Cas2 is a bacterial CRISPR-associated endoribonuclease. The site considered here is a largely hydrophobic stretch of its beta strands, bordered by polar residues, a tyrosine-bearing loop and part of a helix.

Target sequence: MLIISYDIANDKIRTKFSKFLTKYGRRIQYSVYEIQNSDRLLSVIQAEIEGTFEPQFSPADTVLIVPISLADEKKIIKYGYGANDDLDFLFIE

We begin with a 67-residue minibinder that presents two helices to this surface.

Starting sequence: MSPAEVRKKQRQATNRLKAIRFLVRLLRSVDAAAGGSGPYAEAARAAVRMLRRSARRFRALLRRLAQ

Folding the sequences together gives this model.
Amino acid sequence: MLIISYDIANDKIRTKFSKFLTKYGRRIQYSVYEIQNSDRLLSVIQAEIEGTFEPQFSPADTVLIVPISLADEKKIIKYGYGANDDLDFLFIE
Amino acid sequence: MSPAEVRKKQRQATNRLKAIRFLVRLLRSVDAAAGGSGPYAEAARAAVRMLRRSARRFRALLRRLAQ
Repeated sequence: MLIISYDIANDKIRTKFSKFLTKYGRRIQYSVYEIQNSDRLLSVIQAEIEGTFEPQFSPADTVLIVPISLADEKKIIKYGYGANDDLDFLFIE
Repeated sequence: MSPAEVRKKQRQATNRLKAIRFLVRLLRSVDAAAGGSGPYAEAARAAVRMLRRSARRFRALLRRLAQ
């Protein structure tokens, strides 16, 4: 699973970026997307970011990609439940 | 800046801070599950540092817009 979070100042570029991510996954929070991972899909996403979006970024713009393994997802769900943290929304499969 | 633009920026900053809080909780759980070591835990800690810098910027923006 990939969690993608972005902070893009320009409204037009930000809207285009969110539409691009919608092709591969769903929004789970403002400017945060969940994408069901494959190594091929990560490569496609990185290529599009580097080729299309990054040249248009301002210096303060950021994109964070966090790969999460199925084993780590299960561990996180288990601790969130016991710690009364509501992390179950992050791993709706 | 028009009043409508101010309200829009306030909403965007507030929503981003909610998302940052959510992400920090997630990434701390990844770090704890990994026992504080390994490549995923290191990546999670780096991401938390980046998100905290971003949160400070949005909190400062909200303070300015409230004046």

All structures here are computed, so every effect on binding is a prediction rather than a measurement. Each mutant makes one change to the baseline, the best design so far.

Binder Phe22, in the first helix, rests against target Ile28 and Gln29. Would swapping the baseline for the F22Q mutant improve predicted binding?

Prediction: No, a setback. The mutant has no reliable placement on Cas2, perhaps because a polar amide cannot replace the ring's broad hydrophobic surface.

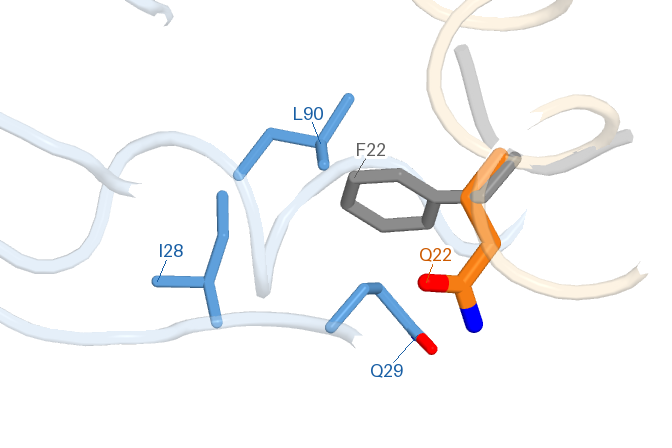
F22Q is overlaid on the baseline pose near target Ile28, Gln29 and Leu90, with the old side chain gray, the new one orange and target residues blue. Each close-up shows one of several predicted models, with close polar atoms joined by dashes; the description keeps to bonds found in a majority of the models.

Binder Ala19, in the first helix, only grazes target Gln29, Tyr30 and Val32. Suppose A19D were present. Would we expect a poorer binder?

Prediction: No, a far better one, and it becomes the baseline. Asp19 hydrogen-bonds to the backbone of target Tyr30 and Ser31 and to the Ser31 side chain, while packing against Tyr30 and Val32. Its carboxylate probably anchors this loop. The binder shifts, adding hydrogen bonds from its Gln12 to target Asp11 and from its Tyr40 to the target's Pro67 backbone.

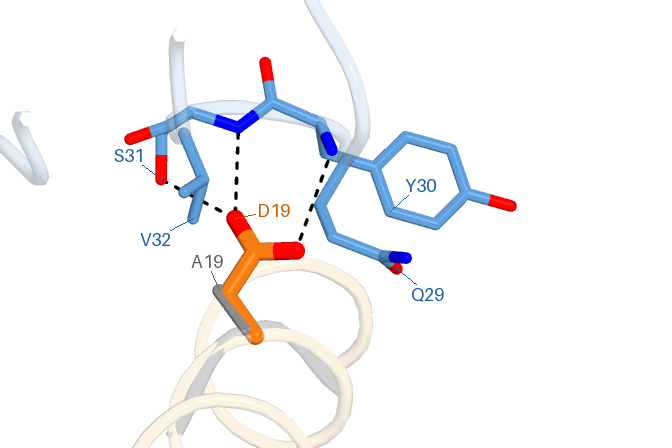
A19D is shown in the new pose beside target Gln29, Tyr30, Ser31 and Val32.

Binder Arg16, also in the first helix, hydrogen-bonds to target Ser5, Ser31 and the Tyr6 backbone, and lies against Asp7. Is modeled binding diminished in the R16V mutant?

Prediction: Yes, greatly diminished. No dependable pose emerges, plausibly because short, nonpolar valine supplies none of those hydrogen bonds.

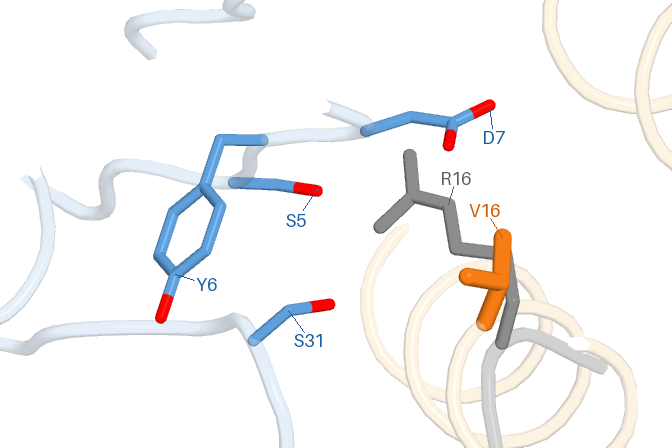
R16V is overlaid on the baseline pose near target Ser5, Tyr6, Asp7 and Ser31.

In the second helix, binder Phe58 leans on target Asp7. Would adopting F58R improve predicted binding?

Prediction: No, it is a lateral move, and Phe58 stays. Arg58 forms a salt bridge with target Asp7 as the pose shifts. The cost of taking both charges out of water may cancel their attraction.

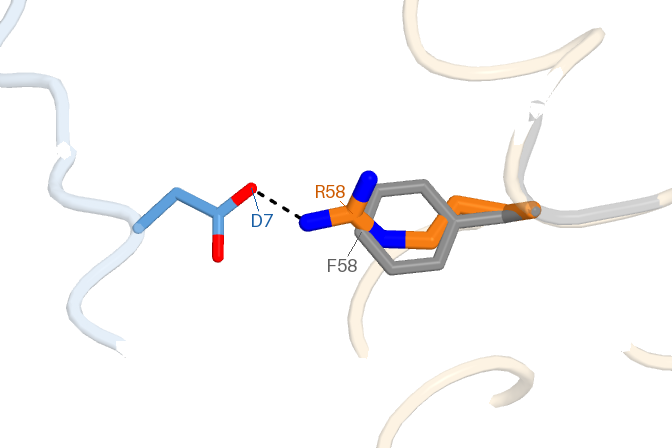
F58R is shown in the new pose beside target Asp7.

One turn away, binder Ser54 just brushes target Asp7. Suppose we had S54Q. Would the modeled binder be poorer?

Prediction: No, a better one, and the change is carried forward. Gln54 packs against target Asp7 and hydrogen-bonds to Thr62. Its extra length apparently brings a polar group to partners that serine can hardly reach.

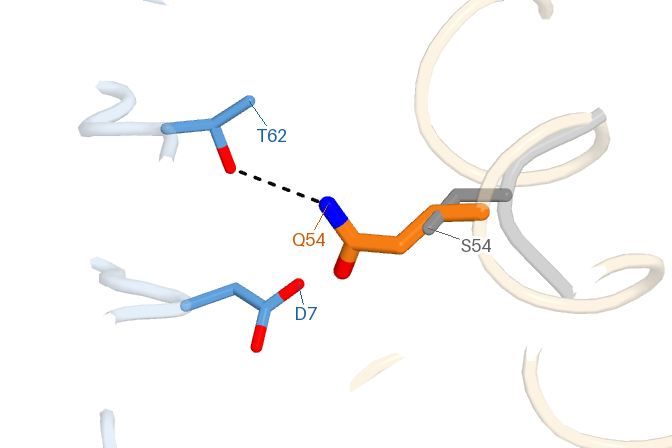
S54Q appears with target Asp7 and Thr62.

Binder Ala47, in the second helix, sits against target Ile76 in this baseline. Is predicted binding diminished in the A47V mutant?

Prediction: Yes, diminished. Val47 still meets Ile76, but binder Leu27, Tyr40 and Ala43 lose their packing against target Val66, Lys74 and Ile76, respectively. The branched side chain may wedge the neighboring surfaces apart.

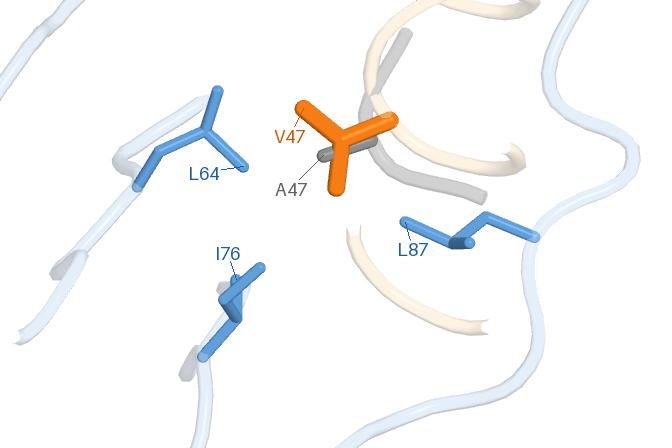
A47V appears with target Leu64, Ile76 and Leu87.

Binder Phe22 now contacts target Val32 as well as Ile28 and Gln29. Would trading the baseline for F22S improve computed binding?

Prediction: No, a large setback. The complex cannot be modeled with confidence. Small, polar serine probably leaves bare the patch that the ring covers.

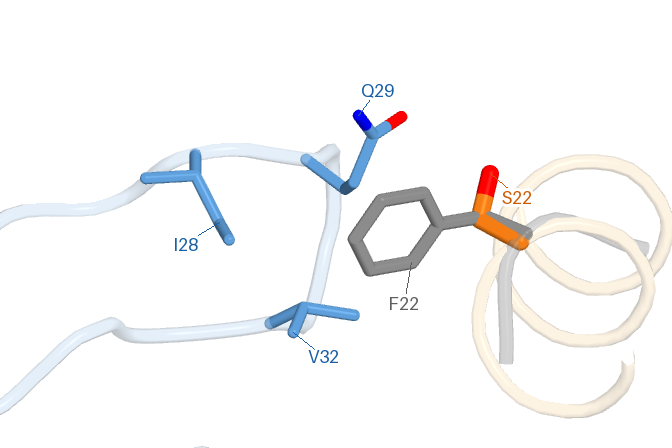
F22S is overlaid on the baseline pose near target Ile28, Gln29 and Val32.

Binder Asp19 hydrogen-bonds to the target loop at Tyr30 and Ser31. Suppose D19K were present. Would we expect a poorer binder?

Prediction: Yes, a far poorer one, with no trustworthy pose. Lysine reverses the charge, and its side chain cannot accept hydrogen bonds, which likely leaves the loop's donors unpaired.

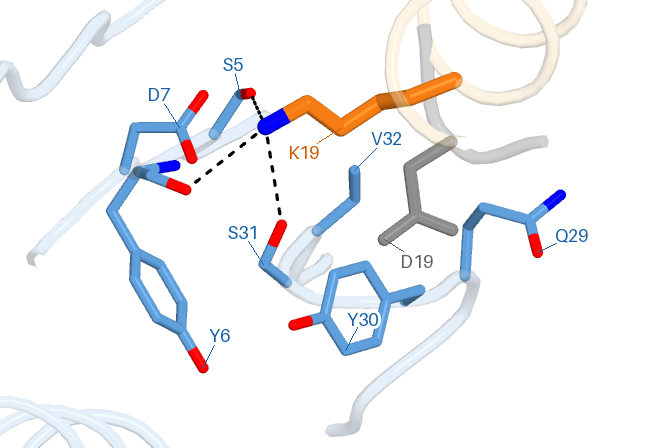
D19K appears with target residues including Asp7, Tyr30, Ser31 and Val32.

Binder Asp19 also packs against target Tyr30 and Val32. Is modeled binding diminished in the D19L mutant?

Prediction: Yes, sharply diminished, and the binder's placement becomes uncertain. Leucine branches much as aspartate does but is nonpolar, suggesting that filling this space is not enough.

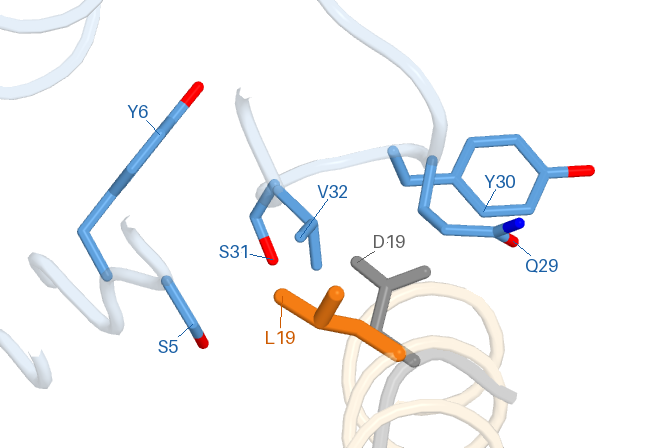
D19L is overlaid on the baseline pose near target residues including Tyr30, Ser31 and Val32.

Recall that binder Arg16 hydrogen-bonds to target Ser5, Ser31 and the Tyr6 backbone. Would switching to R16K improve predicted binding?

Prediction: No, a large setback. Lys16 keeps the Tyr6 bond and the packing against target Asp7, but loses both serines. Binder Gln12 also loses its bond to target Asp11, and binder Gln54 its packing against Asp7. Positive charge alone seems insufficient without arginine's broad fan of hydrogen-bond donors.

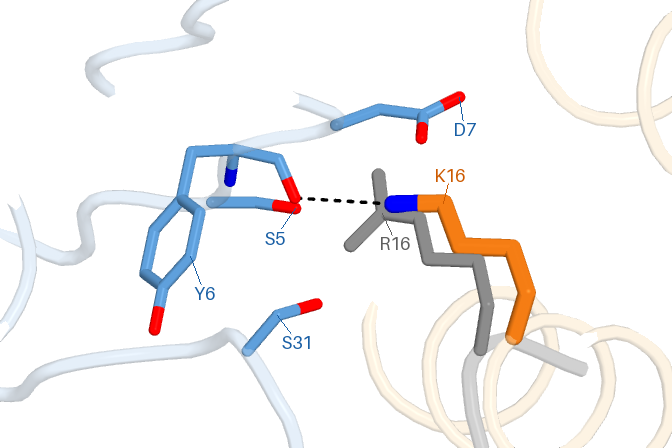
R16K appears with target Ser5, Tyr6, Asp7 and Ser31.

Suppose instead that R16Q replaced this binder arginine, with its bonds to the target's serines and backbone. Would the modeled binder be poorer?

Prediction: Yes, much poorer. No convincing pose is found. Glutamine can donate hydrogen bonds, but it is neutral and probably too short to span the same partners.

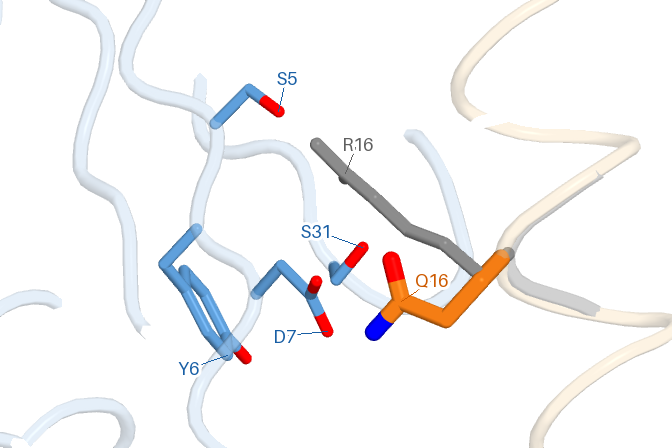
R16Q is overlaid on the baseline pose near target Ser5, Tyr6, Asp7 and Ser31.

Binder Asn15, in the first helix, lies against target Tyr30. Is computed binding diminished in the N15F mutant?

Prediction: Yes, diminished. Phe15 still touches Tyr30, while binder Tyr40 loses contact with target Lys74. A compact polar side chain may suit this spot better than a bulky ring.

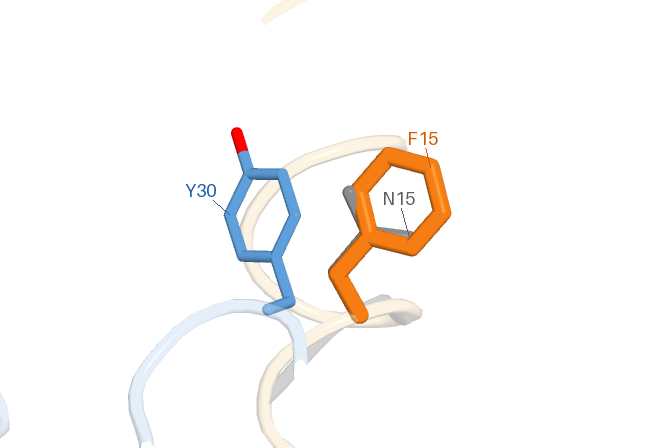
N15F is shown in the new pose beside target Tyr30.

Near the end of the first helix, binder Ala33 scarcely reaches target Leu70. Would swapping in A33Y improve predicted binding?

Prediction: No, a setback. Tyr33 packs against target Lys75 and hydrogen-bonds to it through the binder backbone. However, the pose shifts, and binder Tyr40 and Ala43 lose target Lys74 and Ile76, respectively. Those losses seem to outweigh the local gain.

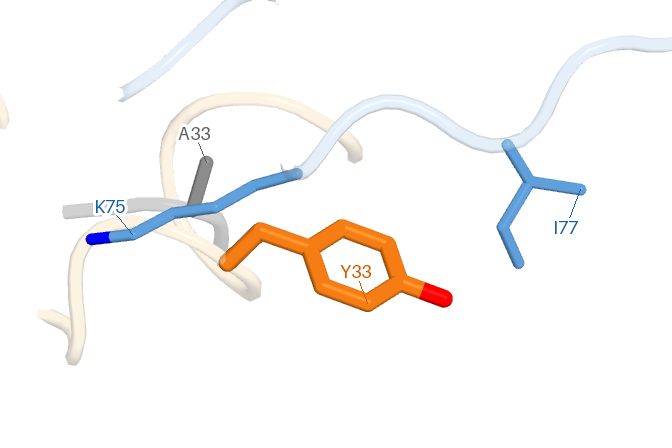
A33Y is shown in the new pose beside target Lys75 and Ile77.

Binder Leu51, in the second helix, rests on target Leu64. Suppose L51V were present. Would we expect a poorer binder?

Prediction: No, about as good as before, and Leu51 stays. Val51 has no consistent target contact, and in the shifted pose binder Arg16 no longer packs against target Asp7. Neither contact appears essential.

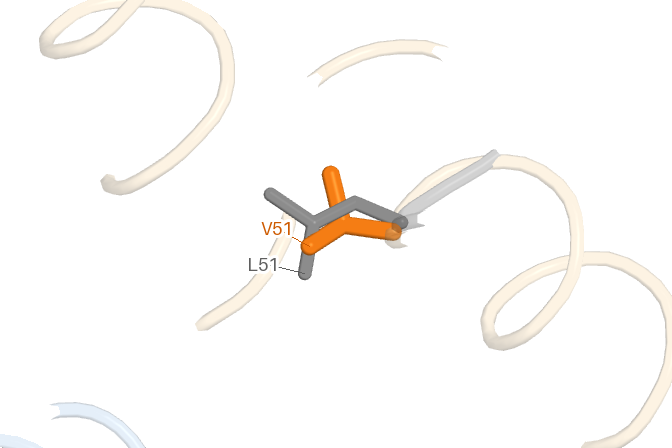
L51V is shown in the new pose, with no target residue close enough to draw.

Return to binder Asp19 and its hydrogen bonds to target Tyr30 and Ser31. Is predicted binding diminished in the D19T mutant?

Prediction: Yes, severely diminished, with no reliable bound arrangement. Threonine is polar, but its hydroxyl presumably cannot match the reach and charge of a carboxylate.

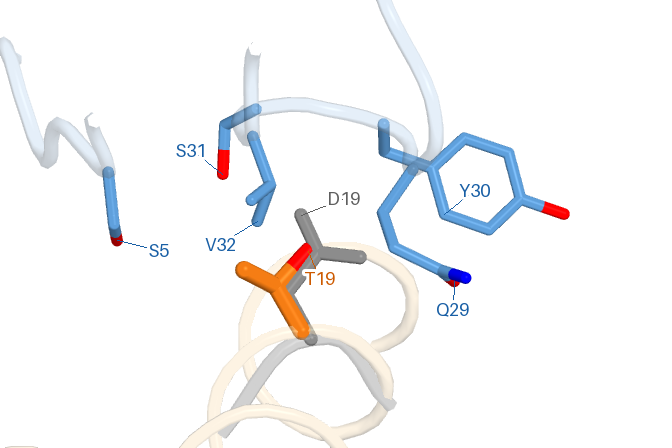
D19T is overlaid on the baseline pose near target residues including Tyr30, Ser31 and Val32.

Binder Phe22 covers target Ile28, Gln29 and Val32. Would exchanging the baseline for F22P improve modeled binding?

Prediction: No, a large setback. The binder cannot be placed with confidence. Proline, like glutamine and serine, removes the aromatic ring, and it may also kink the helix.

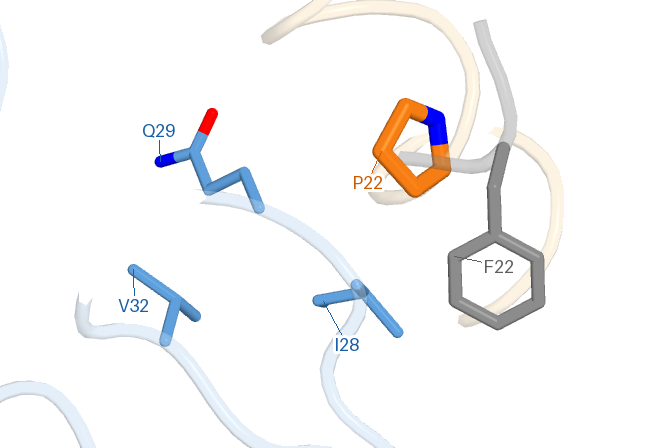
F22P appears with target Ile28, Gln29 and Val32.

Consider again binder Asn15, resting against target Tyr30. Suppose we had N15V. Would the computed binder be poorer?

Prediction: Yes, far poorer. Val15 keeps the Tyr30 contact, and binder Val30 even gains packing against target Ile68, so the contacts do not explain the loss. As with phenylalanine, the missing polar amide may matter.

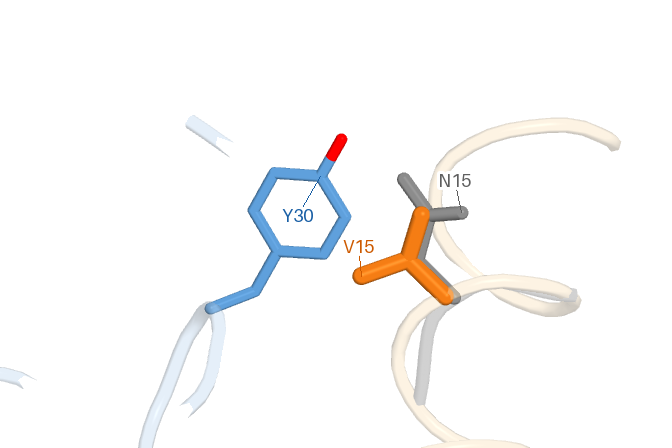
N15V is shown in the new pose beside target Tyr30.

In the baseline's first helix, Val30 only skims target Ile68. Is predicted binding diminished in the V30L mutant?

Prediction: No; it is enhanced, and the change is kept. The pose shifts and Leu30 packs against Ile68. Leucine's longer reach probably closes a hydrophobic gap, and its preference for helices may help.

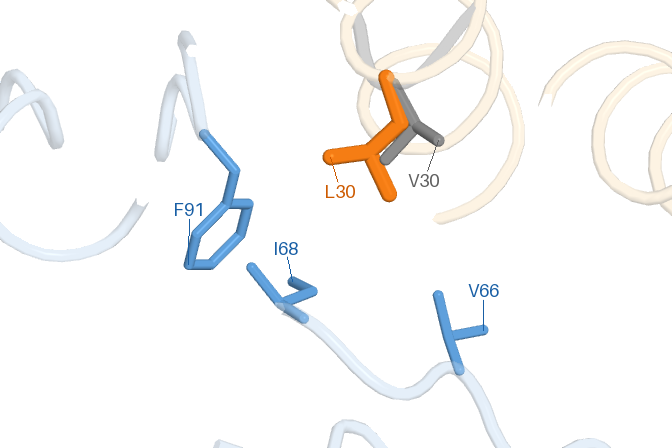
V30L is shown in the new pose beside target Val66, Ile68 and Phe91.

The best design overall carries A19D/V30L/S54Q. Its interface is modeled with confidence, and it is predicted to bind far better than the start.

Final sequence: MSPAEVRKKQRQATNRLKDIRFLVRLLRSLDAAAGGSGPYAEAARAAVRMLRRQARRFRALLRRLAQ

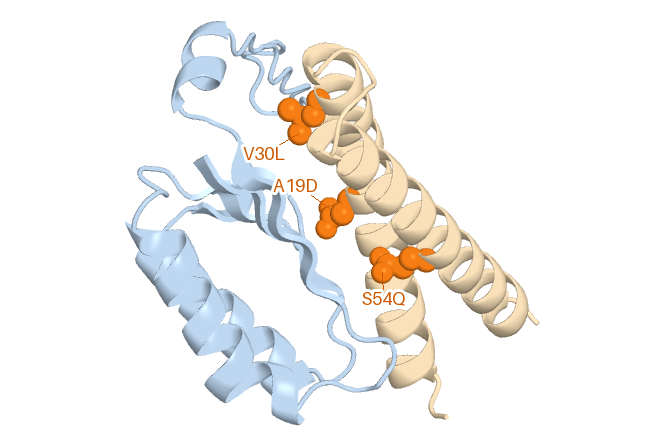
The whole final complex shows Cas2 in pale blue and the binder in pale orange, with side chains that differ from the start as orange spheres.

What, then, does Cas2 want from a binder? The predictions favor a first helix with three particular side chains: arginine at 16 to bond with target Ser5, Ser31 and the Tyr6 backbone, aspartate at 19 to grip the target loop at Tyr30 and Ser31, and phenylalanine at 22 to cover target Ile28 and Gln29. Around this core they favor asparagine at binder position 15 beside target Tyr30, leucine at 30 to reach target Ile68, glutamine at 54 for target Asp7 and Thr62, and small alanines at 33 and 47. Binder positions 51 and 58 tolerate the changes tried.

The predictions argue against replacing the core residues, even with a side chain of the same charge or similar shape. They also disfavor hydrophobic replacements at 15 and added bulk at 33 or 47, where a larger side chain comes with lost packing elsewhere.